# Reading the interface between a minibinder and toxin RelE3

The surface that this minibinder covers on toxin RelE3, from Methanomicrobia, runs from a short strand near the start of the chain across the neighboring helices. It mixes hydrophobic side chains with positively charged ones.

Target sequence: MYSILYSPGARRDLQKLPIDVAKRIVTAIREIQDDPKAHAKKLKGSPKSPLYSLRIGEYRVIMSIDGDKLIIFVIEVGHRSVIYRKS

Starting binder, 93 residues in four helices: MSLLERFYSEADKLTNYVLGRPGLSKKLKKEVKKSVKKVLKLEKKGKYDEAVEEASDLFDYVRKNSGGDSRAGDNALFLEQSAENVKIEAESQ

Modelled complex:
């Protein structure tokens, strides 16, 4: 079971959303916390610091997943049409 | 910062925000103060499941009684998550 931490940026992102949307996003992340890498899409990046994306309706969550420490670190939350992960 | 230290920080953030917000009712401020104290007490006693349940109930109360103040609701969500993190860590010993 992974612990879930939110970066200051992710906190600010969630605070801009209606509370029902924020609850839905937080709940969806909790639903994958026993096997997050099986449910999140690995993004292109350095093998040392891979990022993952989780789609929740019209929203996308960017996170890092540390399998040794069992920590999901939520980096960014935003509307799916605005958040891009390009190299 | 440890998960326990983060939990105490989240309790402070929720309490300070709600008590300092002029637009929120006296009844909500009183209940938040009471419920946060209960969450902290349960955590200190090692009653992690009960602490999470109380934090979850507090979120539902804040959501319904904050007049749509999303930041009060967000702070309650983060407290609930921090209580869950402490529970998970304790269960993985």
């Amino acid at each position: 079971m992974y612990s879930i931490l939110y970066s200051p940026g992710a906190r600010r992102d969630l605070q801009k959303l209606p509370i029902d949307v924020a609850k839905r996003i937080v709940t969806a992340i909790r639903e994958i916390q026993d096997d997050p890498k099986a449910h999140a899409k690995k993004l292109k990046g350095s093998p040392k610091s891979p990022l993952y994306s989780l789609r929740i309706g019209e929203y996308r969550v960017i996170m890092s997943i540390d399998g040794d420490k069992l920590i999901i670190f939520v980096i960014e939350v935003g509307h799916r049409s605005v958040i891009y992960r390009k190299s | 910062m440890s998960l326990l230290e983060r939990f105490y920080s989240e309790a402070d953030k929720l309490t300070n925000y709600v008590l300092g917000r002029p637009g929120l009712s006296k009844k909500l401020k009183k209940e938040v103060k009471k419920s946060v104290k209960k969450v902290l007490k349960l955590e200190k006693k090692g009653k992690y499941d009960e602490a999470v349940e109380e934090a979850s109930d507090l979120f539902d109360y804040v959501r319904k009684n904050s007049g749509g103040d999303s930041r009060a609701g967000d702070n309650a969500l983060f407290l609930e998550q921090s209580a869950e993190n402490v529970k998970i860590e304790a269960e993985s010993q």

All structures and binding outcomes described here are computed predictions, and none has been measured. Each design makes a few changes to the running best and is compared with it, beginning with the starting binder. Changes are always on the binder.

## The scaffold and the patch around target Gln15

Q: What happens on changing leucine 14 to phenylalanine and serine 35 to alanine? Neither original residue keeps steady contact with the target.

A: The design ranks better and becomes the running best. The new residues make no steady target contact either, so the interface does not explain the gain. Alanine favors helices, which might help the binder's own fold.

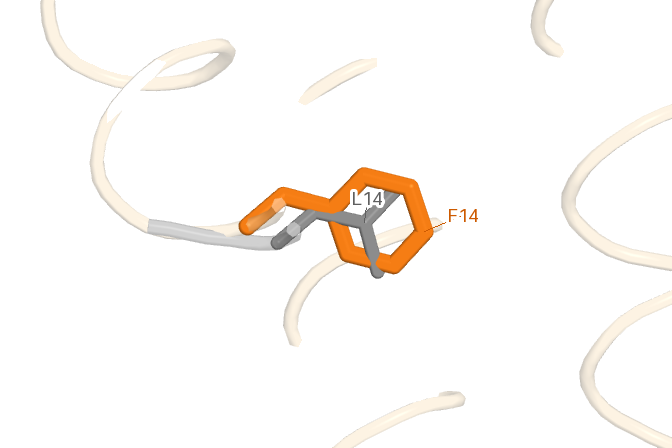
Leucine 14 to phenylalanine, with the old side chain gray and the new orange; target residues, blue in close-ups, are too distant to appear. The close-ups each come from a single predicted structure, whose polar contacts are dashed; the text counts only contacts that most of the models share.

Q: What about aspartate 69 to asparagine and arginine 71 to glutamate? Asp69 lies in a loop with no lasting target contact, and Arg71, in helix 4, grazes target Gln15.

A: This pair underperforms in silico and is dropped. Glu71 rests more fully against target Gln15, so closer contact alone does not ensure a better design.

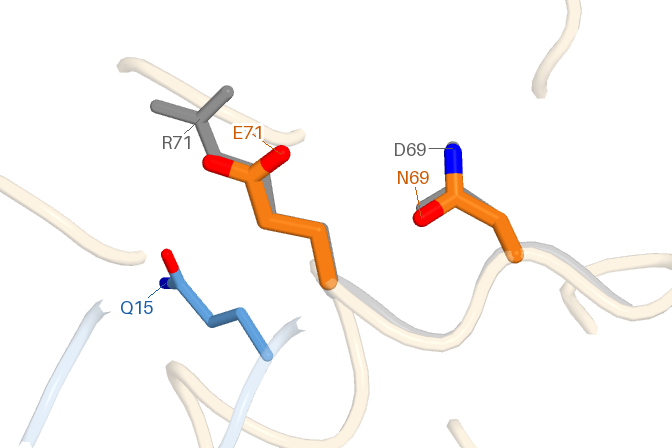
Arginine 71 to glutamate and aspartate 69 to asparagine, with target Gln15.

Q: How do lysine 13 to glutamate, phenylalanine 14 back to leucine, and aspartate 74 to leucine fare? Lys13 sits near the like-charged target Arg11, Phe14 is off the interface, and Asp74 touches target Gln15.

A: Together they are predicted to stabilize the complex, and they join Ala35 in the running best. Leu74 reaches target Leu14 as well as Gln15, while Glu13 has no steady partner and binder Leu77 loses target Ala22. Added hydrophobic contact and reduced charge repulsion are both plausible causes, but neither is tested alone.

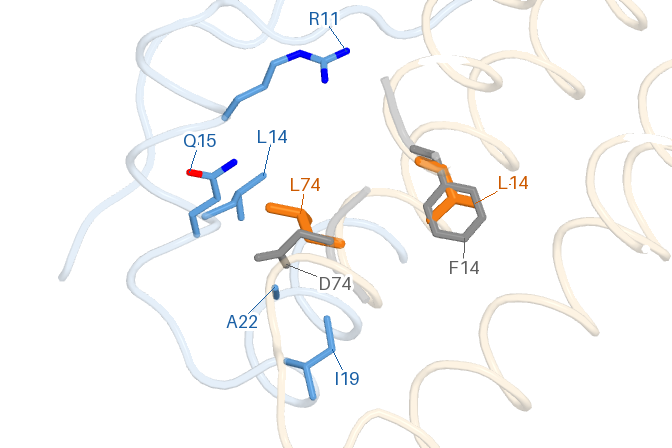
Aspartate 74 to leucine and phenylalanine 14 to leucine, with target Arg11, Leu14 and Gln15.

## The central contacts with the target's helices

Q: What follows from phenylalanine 78 to tryptophan, glutamine 81 to arginine, and glutamate 84 to leucine? Along helix 4, Phe78 nestles against target Tyr6, Arg11 and Leu14, Gln81 meets target Ile4 and Arg30, and Glu84 brushes target Arg30 and Gln33.

A: The design ranks far worse, and no reliable binding arrangement emerges. Tryptophan may be too bulky, and Arg81 may repel target Arg30.

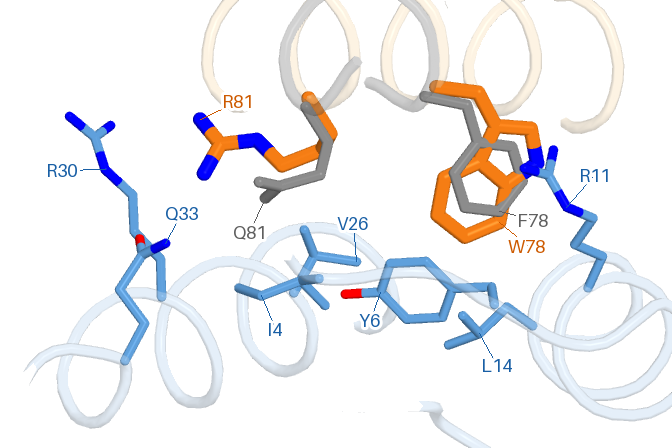
Phenylalanine 78 to tryptophan and glutamine 81 to arginine, with target Ile4, Tyr6, Leu14 and Arg30.

Q: What is the effect of glutamate 10 to asparagine with phenylalanine 59 to serine? Glu10, in helix 1, forms a salt bridge with target Arg11. Phe59, in helix 3, leans on target Ile19 and Lys23.

A: The ranking is about level, so the running best stays. Asn10 hydrogen-bonds to target Arg11, and Ser59 loses the ring's contacts. Target Lys23 gains a salt bridge with binder Asp60, which may compensate, though it also meets the like-charged binder Arg63.

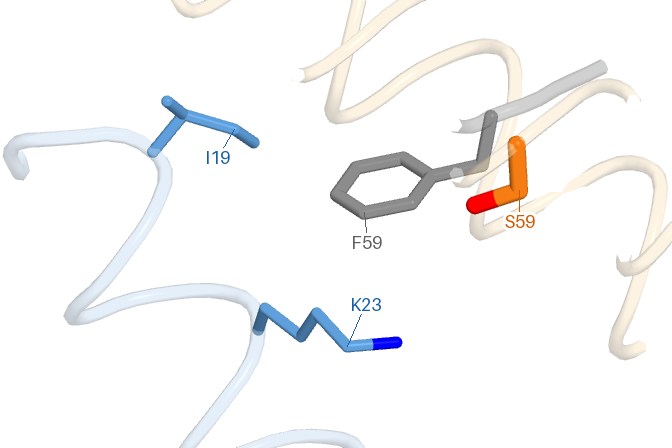
Phenylalanine 59 to serine, with target Ile19 and Lys23.

Q: And glutamate 10 to isoleucine with leucine 77 to arginine? Glu10 pairs with target Arg11, and Leu77, in helix 4, lies against target Lys23.

A: This is computed to be highly unfavorable, leaving the binder's placement uncertain. Isoleucine offers arginine no polar partner, and Arg77 probably brings positive charge too near target Lys23.

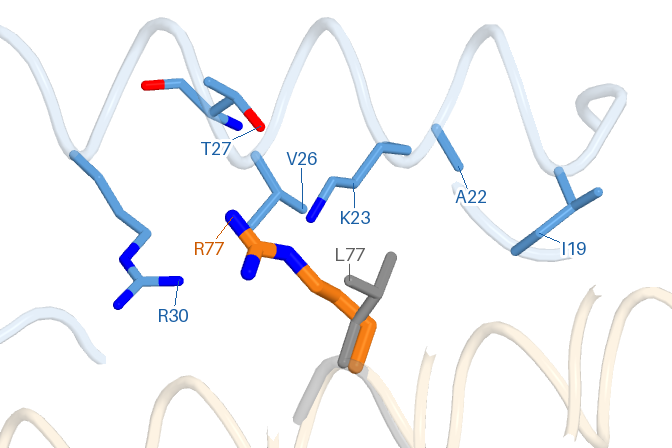
Leucine 77 to arginine, overlaid on the running best's placement, with target Ala22, Lys23 and Val26.

Q: Where do phenylalanine 59 to methionine and glutamate 80 to proline lead? Phe59 covers target Ile19 and Lys23, while Glu80, in helix 4, lies along target Arg30 and forms a salt bridge with it.

A: They are expected to reduce affinity sharply. Neither new residue holds a target contact, although binder Asp60 again pairs with target Lys23. Proline is the likelier culprit, since it removes a charge pair and tends to disrupt helices.

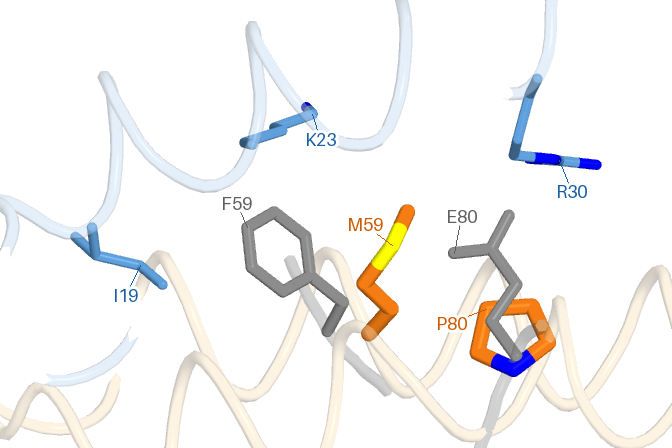
Phenylalanine 59 to methionine and glutamate 80 to proline, with target Ile19, Lys23 and Arg30.

Q: What comes of phenylalanine 59 to tyrosine and phenylalanine 78 to tyrosine? The first ring touches target Ile19 and Lys23, the second target Tyr6, Arg11 and Leu14.

A: Predicted affinity is essentially unchanged, and neither change is kept. Both tyrosines retain the same partners, suggesting that the added hydroxyls fit but contribute little.

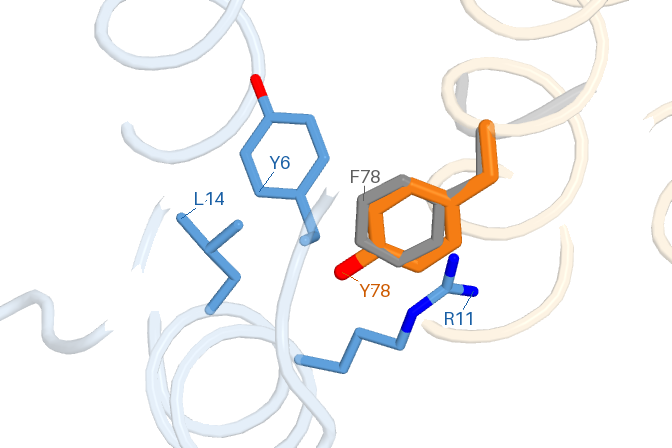
Phenylalanine 78 to tyrosine, with target Tyr6, Arg11 and Leu14.

Q: How does the binder respond to glutamine 81 to tyrosine and glutamate 84 to tyrosine? Gln81 contacts target Ile4 and Arg30, and Glu84 skims target Arg30 and Gln33.

A: It underperforms in silico by a wide margin. Tyr81 keeps both partners and adds target Val26, and Tyr84 settles on target Arg30. However, binder Glu80 no longer lies along that arginine, and binder Arg6 loses target Leu5. The rings may gain their contacts by disturbing others.

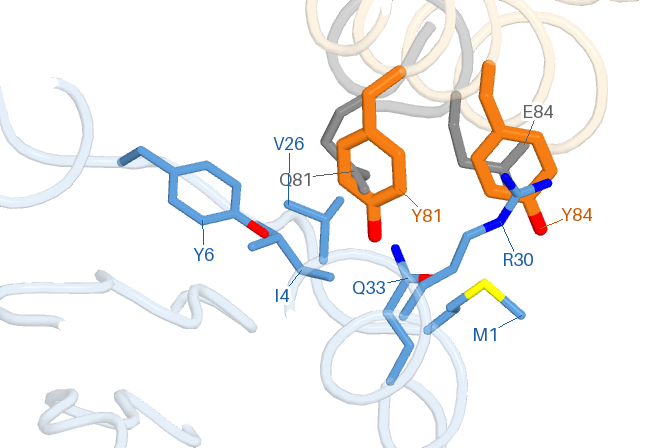
Glutamine 81 to tyrosine and glutamate 84 to tyrosine, with target Ile4, Val26 and Arg30.

Q: What about glutamate 10 to aspartate with phenylalanine 78 to tryptophan? Both original residues meet target Arg11, and Phe78 also reaches target Tyr6 and Leu14.

A: The pair is computed to be unfavorable. Asp10 preserves the salt bridge, but Trp78 keeps only target Arg11. Binder Arg6 also leaves target Leu5 and approaches the like-charged Arg11. The larger ring probably fits poorly where phenylalanine and tyrosine both sit comfortably.

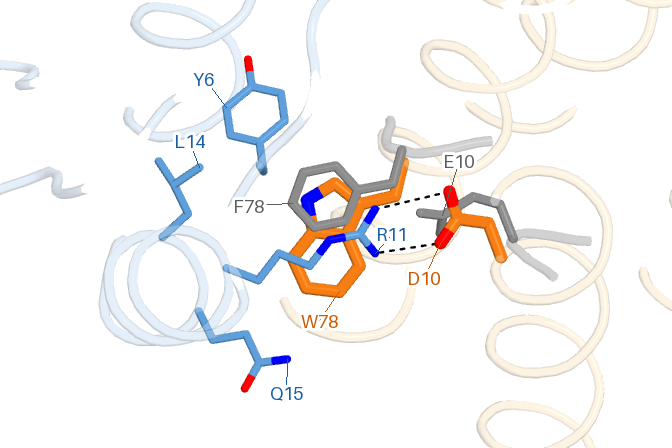
Phenylalanine 78 to tryptophan and glutamate 10 to aspartate, with target Tyr6, Arg11 and Leu14.

Q: How do valine 52 to glutamine and phenylalanine 59 to methionine compare? In helix 3, Val52 only just reaches target Arg30, while Phe59 rests on target Ile19 and Lys23.

A: They rank far worse. Gln52 stays marginal, and Met59 merely grazes target Lys23. Since the design with Ser59 holds level, losing the ring is an incomplete explanation. Polar glutamine may unsettle the packing between the binder's helices.

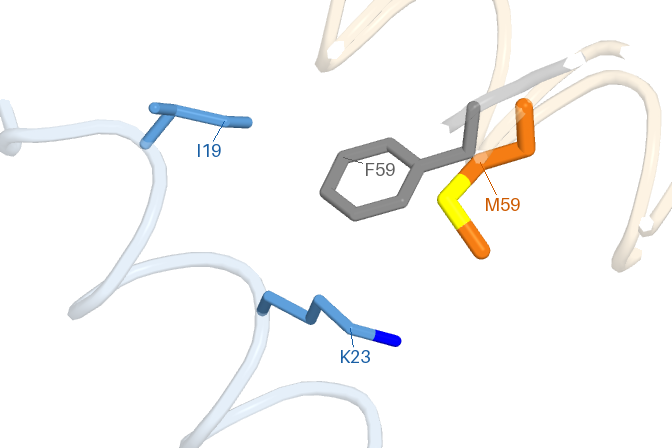
Phenylalanine 59 to methionine, with target Ile19 and Lys23.

## The target's strand and amino terminus

Q: What happens with glycine 73 to alanine, glutamate 84 to isoleucine, and isoleucine 88 to asparagine, all in helix 4? Gly73 lightly touches target Ile19, Glu84 brushes target Arg30 and Gln33, and Ile88 sits against target Met1.

A: The design ranks about the same and is not carried forward. Ala73 and Ile84 fit more closely against target Ile19 and Arg30, respectively. Asn88 keeps target Met1 and hydrogen-bonds to the backbone of target Tyr2. A lost salt bridge between binder Arg63 and target Asp20 may offset these gains.

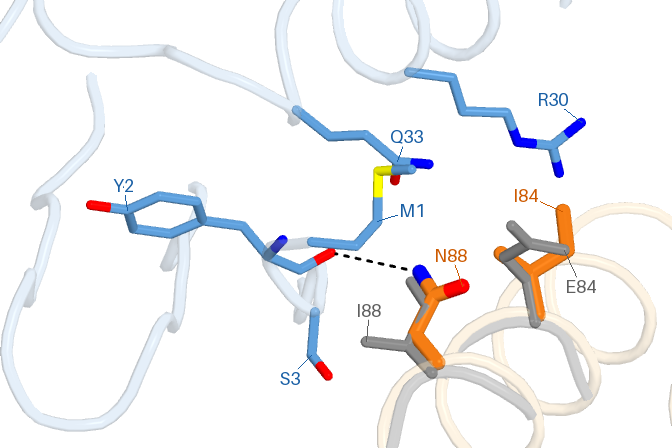
Isoleucine 88 to asparagine and glutamate 84 to isoleucine, with target Met1, Tyr2 and Arg30.

Q: What of glutamate 10 to arginine and isoleucine 88 to glutamate? The original residues engage target Arg11 and Met1, respectively.

A: These changes are predicted to destabilize the complex severely. Arg10 puts like charge beside target Arg11, while Glu88 pairs with target Arg30. Binder Glu80 loses that arginine, and binder Phe78 loses target Leu14. Repulsion and a competing salt bridge may pull the binder out of position.

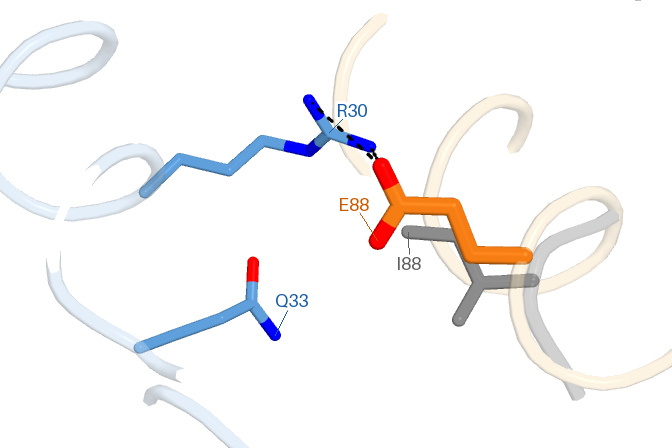
Isoleucine 88 to glutamate, with target Arg30 and Gln33 and the old binder overlaid on the new placement.

Q: How does valine 52 to glutamine fare alongside asparagine 85 to isoleucine? Val52 skims target Arg30. Asn85, in helix 4, touches target Ser3 and hydrogen-bonds to the backbone of target Ile4.

A: A large reduction in affinity is expected. Ile85 only brushes target Met1 and Gln33, binder Gln81 loses target Ile4, and binder Glu80 loses target Arg30, though binder Ser70 gains a hydrogen bond to the backbone of target Gln15. Isoleucine's side chain cannot hydrogen-bond, which probably releases the strand, but Gln52 may share the blame.

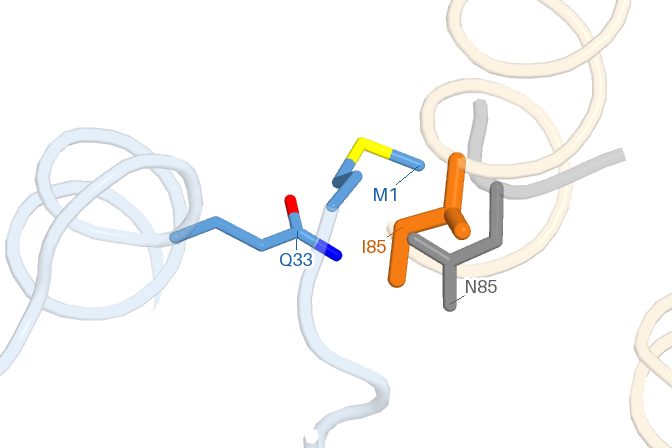
Asparagine 85 to isoleucine, with target Met1 and Gln33 and the old binder overlaid on the new placement.

## Along helix 4 and its neighbors

Q: What results from arginine 63 to asparagine, arginine 71 to asparagine, and leucine 74 to glutamine? Arg63, in helix 3, touches target Ile19 and pairs with target Asp20. In the running best, Arg71 rests on target Gln15, and Leu74 on target Leu14 and Gln15.

A: The design ranks far worse. Asn63 keeps target Ile19 but loses the salt bridge, and Asn71 hardly reaches target Gln15. Gln74 retains its partners, adds target Ile19 and hydrogen-bonds to the backbone of target Leu14. That bond may not repay the lost charge pair and the cost of burying a polar group.

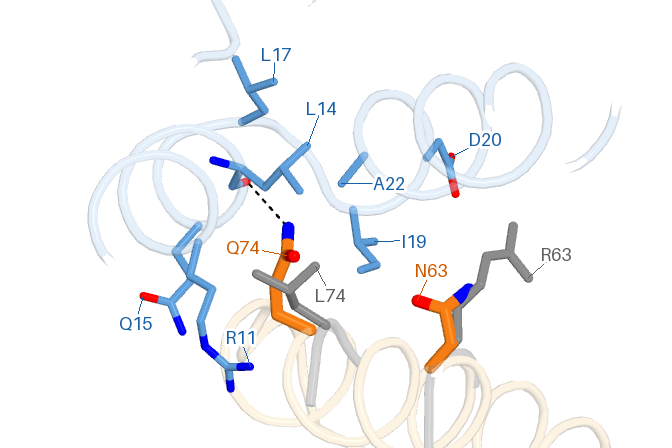
Leucine 74 to glutamine and arginine 63 to asparagine, with target Leu14, Gln15, Ile19 and Asp20.

Q: What about leucine 74 to threonine, glutamine 81 to valine, and asparagine 85 to tryptophan? Leu74 meets target Leu14 and Gln15, Gln81 meets target Ile4 and Arg30, and Asn85 holds target Ser3 and Ile4.

A: The combination is computed to be strongly unfavorable, with no dependable bound structure. Threonine and valine are shorter and less suited to helices, and tryptophan probably cannot reproduce asparagine's fit against the strand.

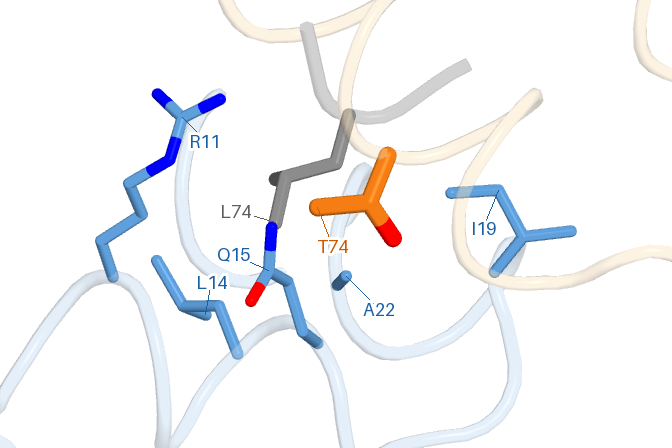
Leucine 74 to threonine, with target Leu14, Gln15 and Ile19.

Q: Where do arginine 71 to glutamate, glutamate 80 to serine, and isoleucine 88 to lysine leave the binder? The original residues contact target Gln15, Arg30 and Met1, respectively.

A: It underperforms heavily in silico and cannot be placed with confidence. Losing the salt bridge to target Arg30 is a plausible cause, though Glu71 also appears in an earlier design that ranks worse.

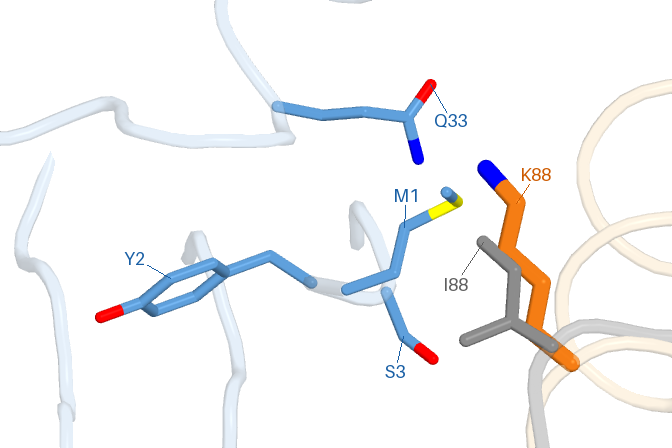
Isoleucine 88 to lysine, with target Met1, Tyr2, Ser3 and Gln33.

Q: What is the effect of glutamate 10 to proline, glutamate 80 to valine, and glutamine 81 to lysine? The glutamates pair with target Arg11 and Arg30, and Gln81 touches target Ile4 and Arg30.

A: The changes are predicted to destabilize the complex greatly, and no trustworthy arrangement is found. Both acidic partners are gone, proline may distort helix 1, and Lys81 may repel target Arg30.

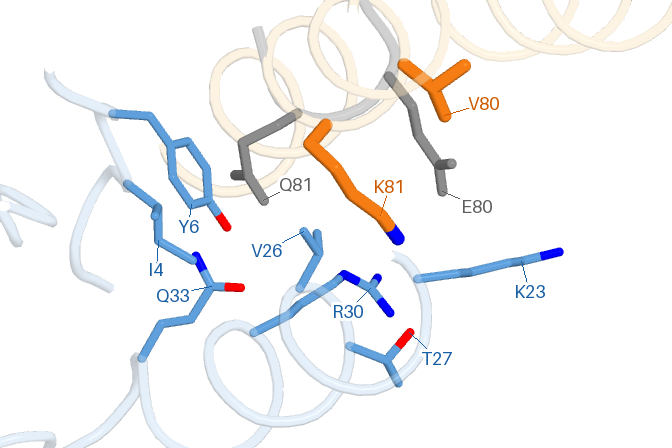
Glutamine 81 to lysine and glutamate 80 to valine, with target Ile4, Lys23 and Arg30.

## The whole interface

The best design overall carries serine 35 to alanine, lysine 13 to glutamate, and aspartate 74 to leucine. It ranks far better than the start, and its interface is predicted with confidence.

Its sequence: MSLLERFYSEADELTNYVLGRPGLSKKLKKEVKKAVKKVLKLEKKGKYDEAVEEASDLFDYVRKNSGGDSRAGLNALFLEQSAENVKIEAESQ

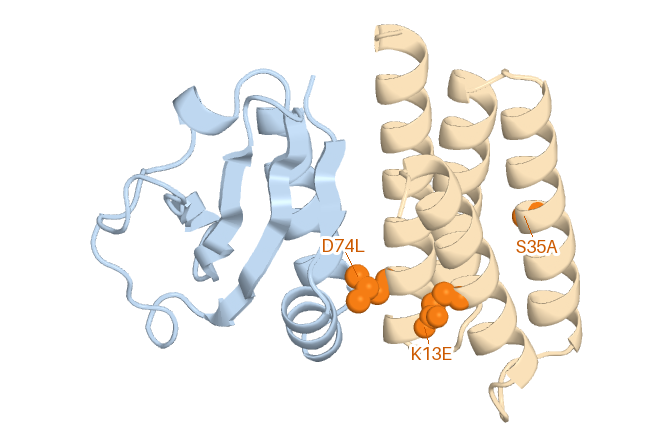
The whole complex, with the target pale blue, the binder pale orange, and side chains that differ from the start as orange spheres.

The predictions favor a binder whose helix 4 carries most of the interface, although changes made in groups leave individual roles inferred. Hydrophobic Leu74 and Leu77 cover target Leu14, Gln15 and Lys23, and phenylalanine or tyrosine at position 78 fits against target Tyr6, Arg11 and Leu14. Farther along, polar side chains are favored: acidic Glu80 for target Arg30, neutral Gln81 for target Ile4 and Arg30, and Asn85 for the strand's backbone.

Around this center, target Arg11 suits an acidic or hydrogen-bonding partner at binder position 10, ideally without positive charge at 13, and target Asp20 suits binder Arg63. Binder positions 59, 84 and 88 accept some substitutions without a net gain.

The predictions argue against adding positive charge opposite target Arg11, Lys23 or Arg30. On the binder, they also disfavor proline within helices, glutamine at 52, tryptophan at 78, and large rings at 81 or 85. New contacts appear worthwhile only when the main existing ones stay in place.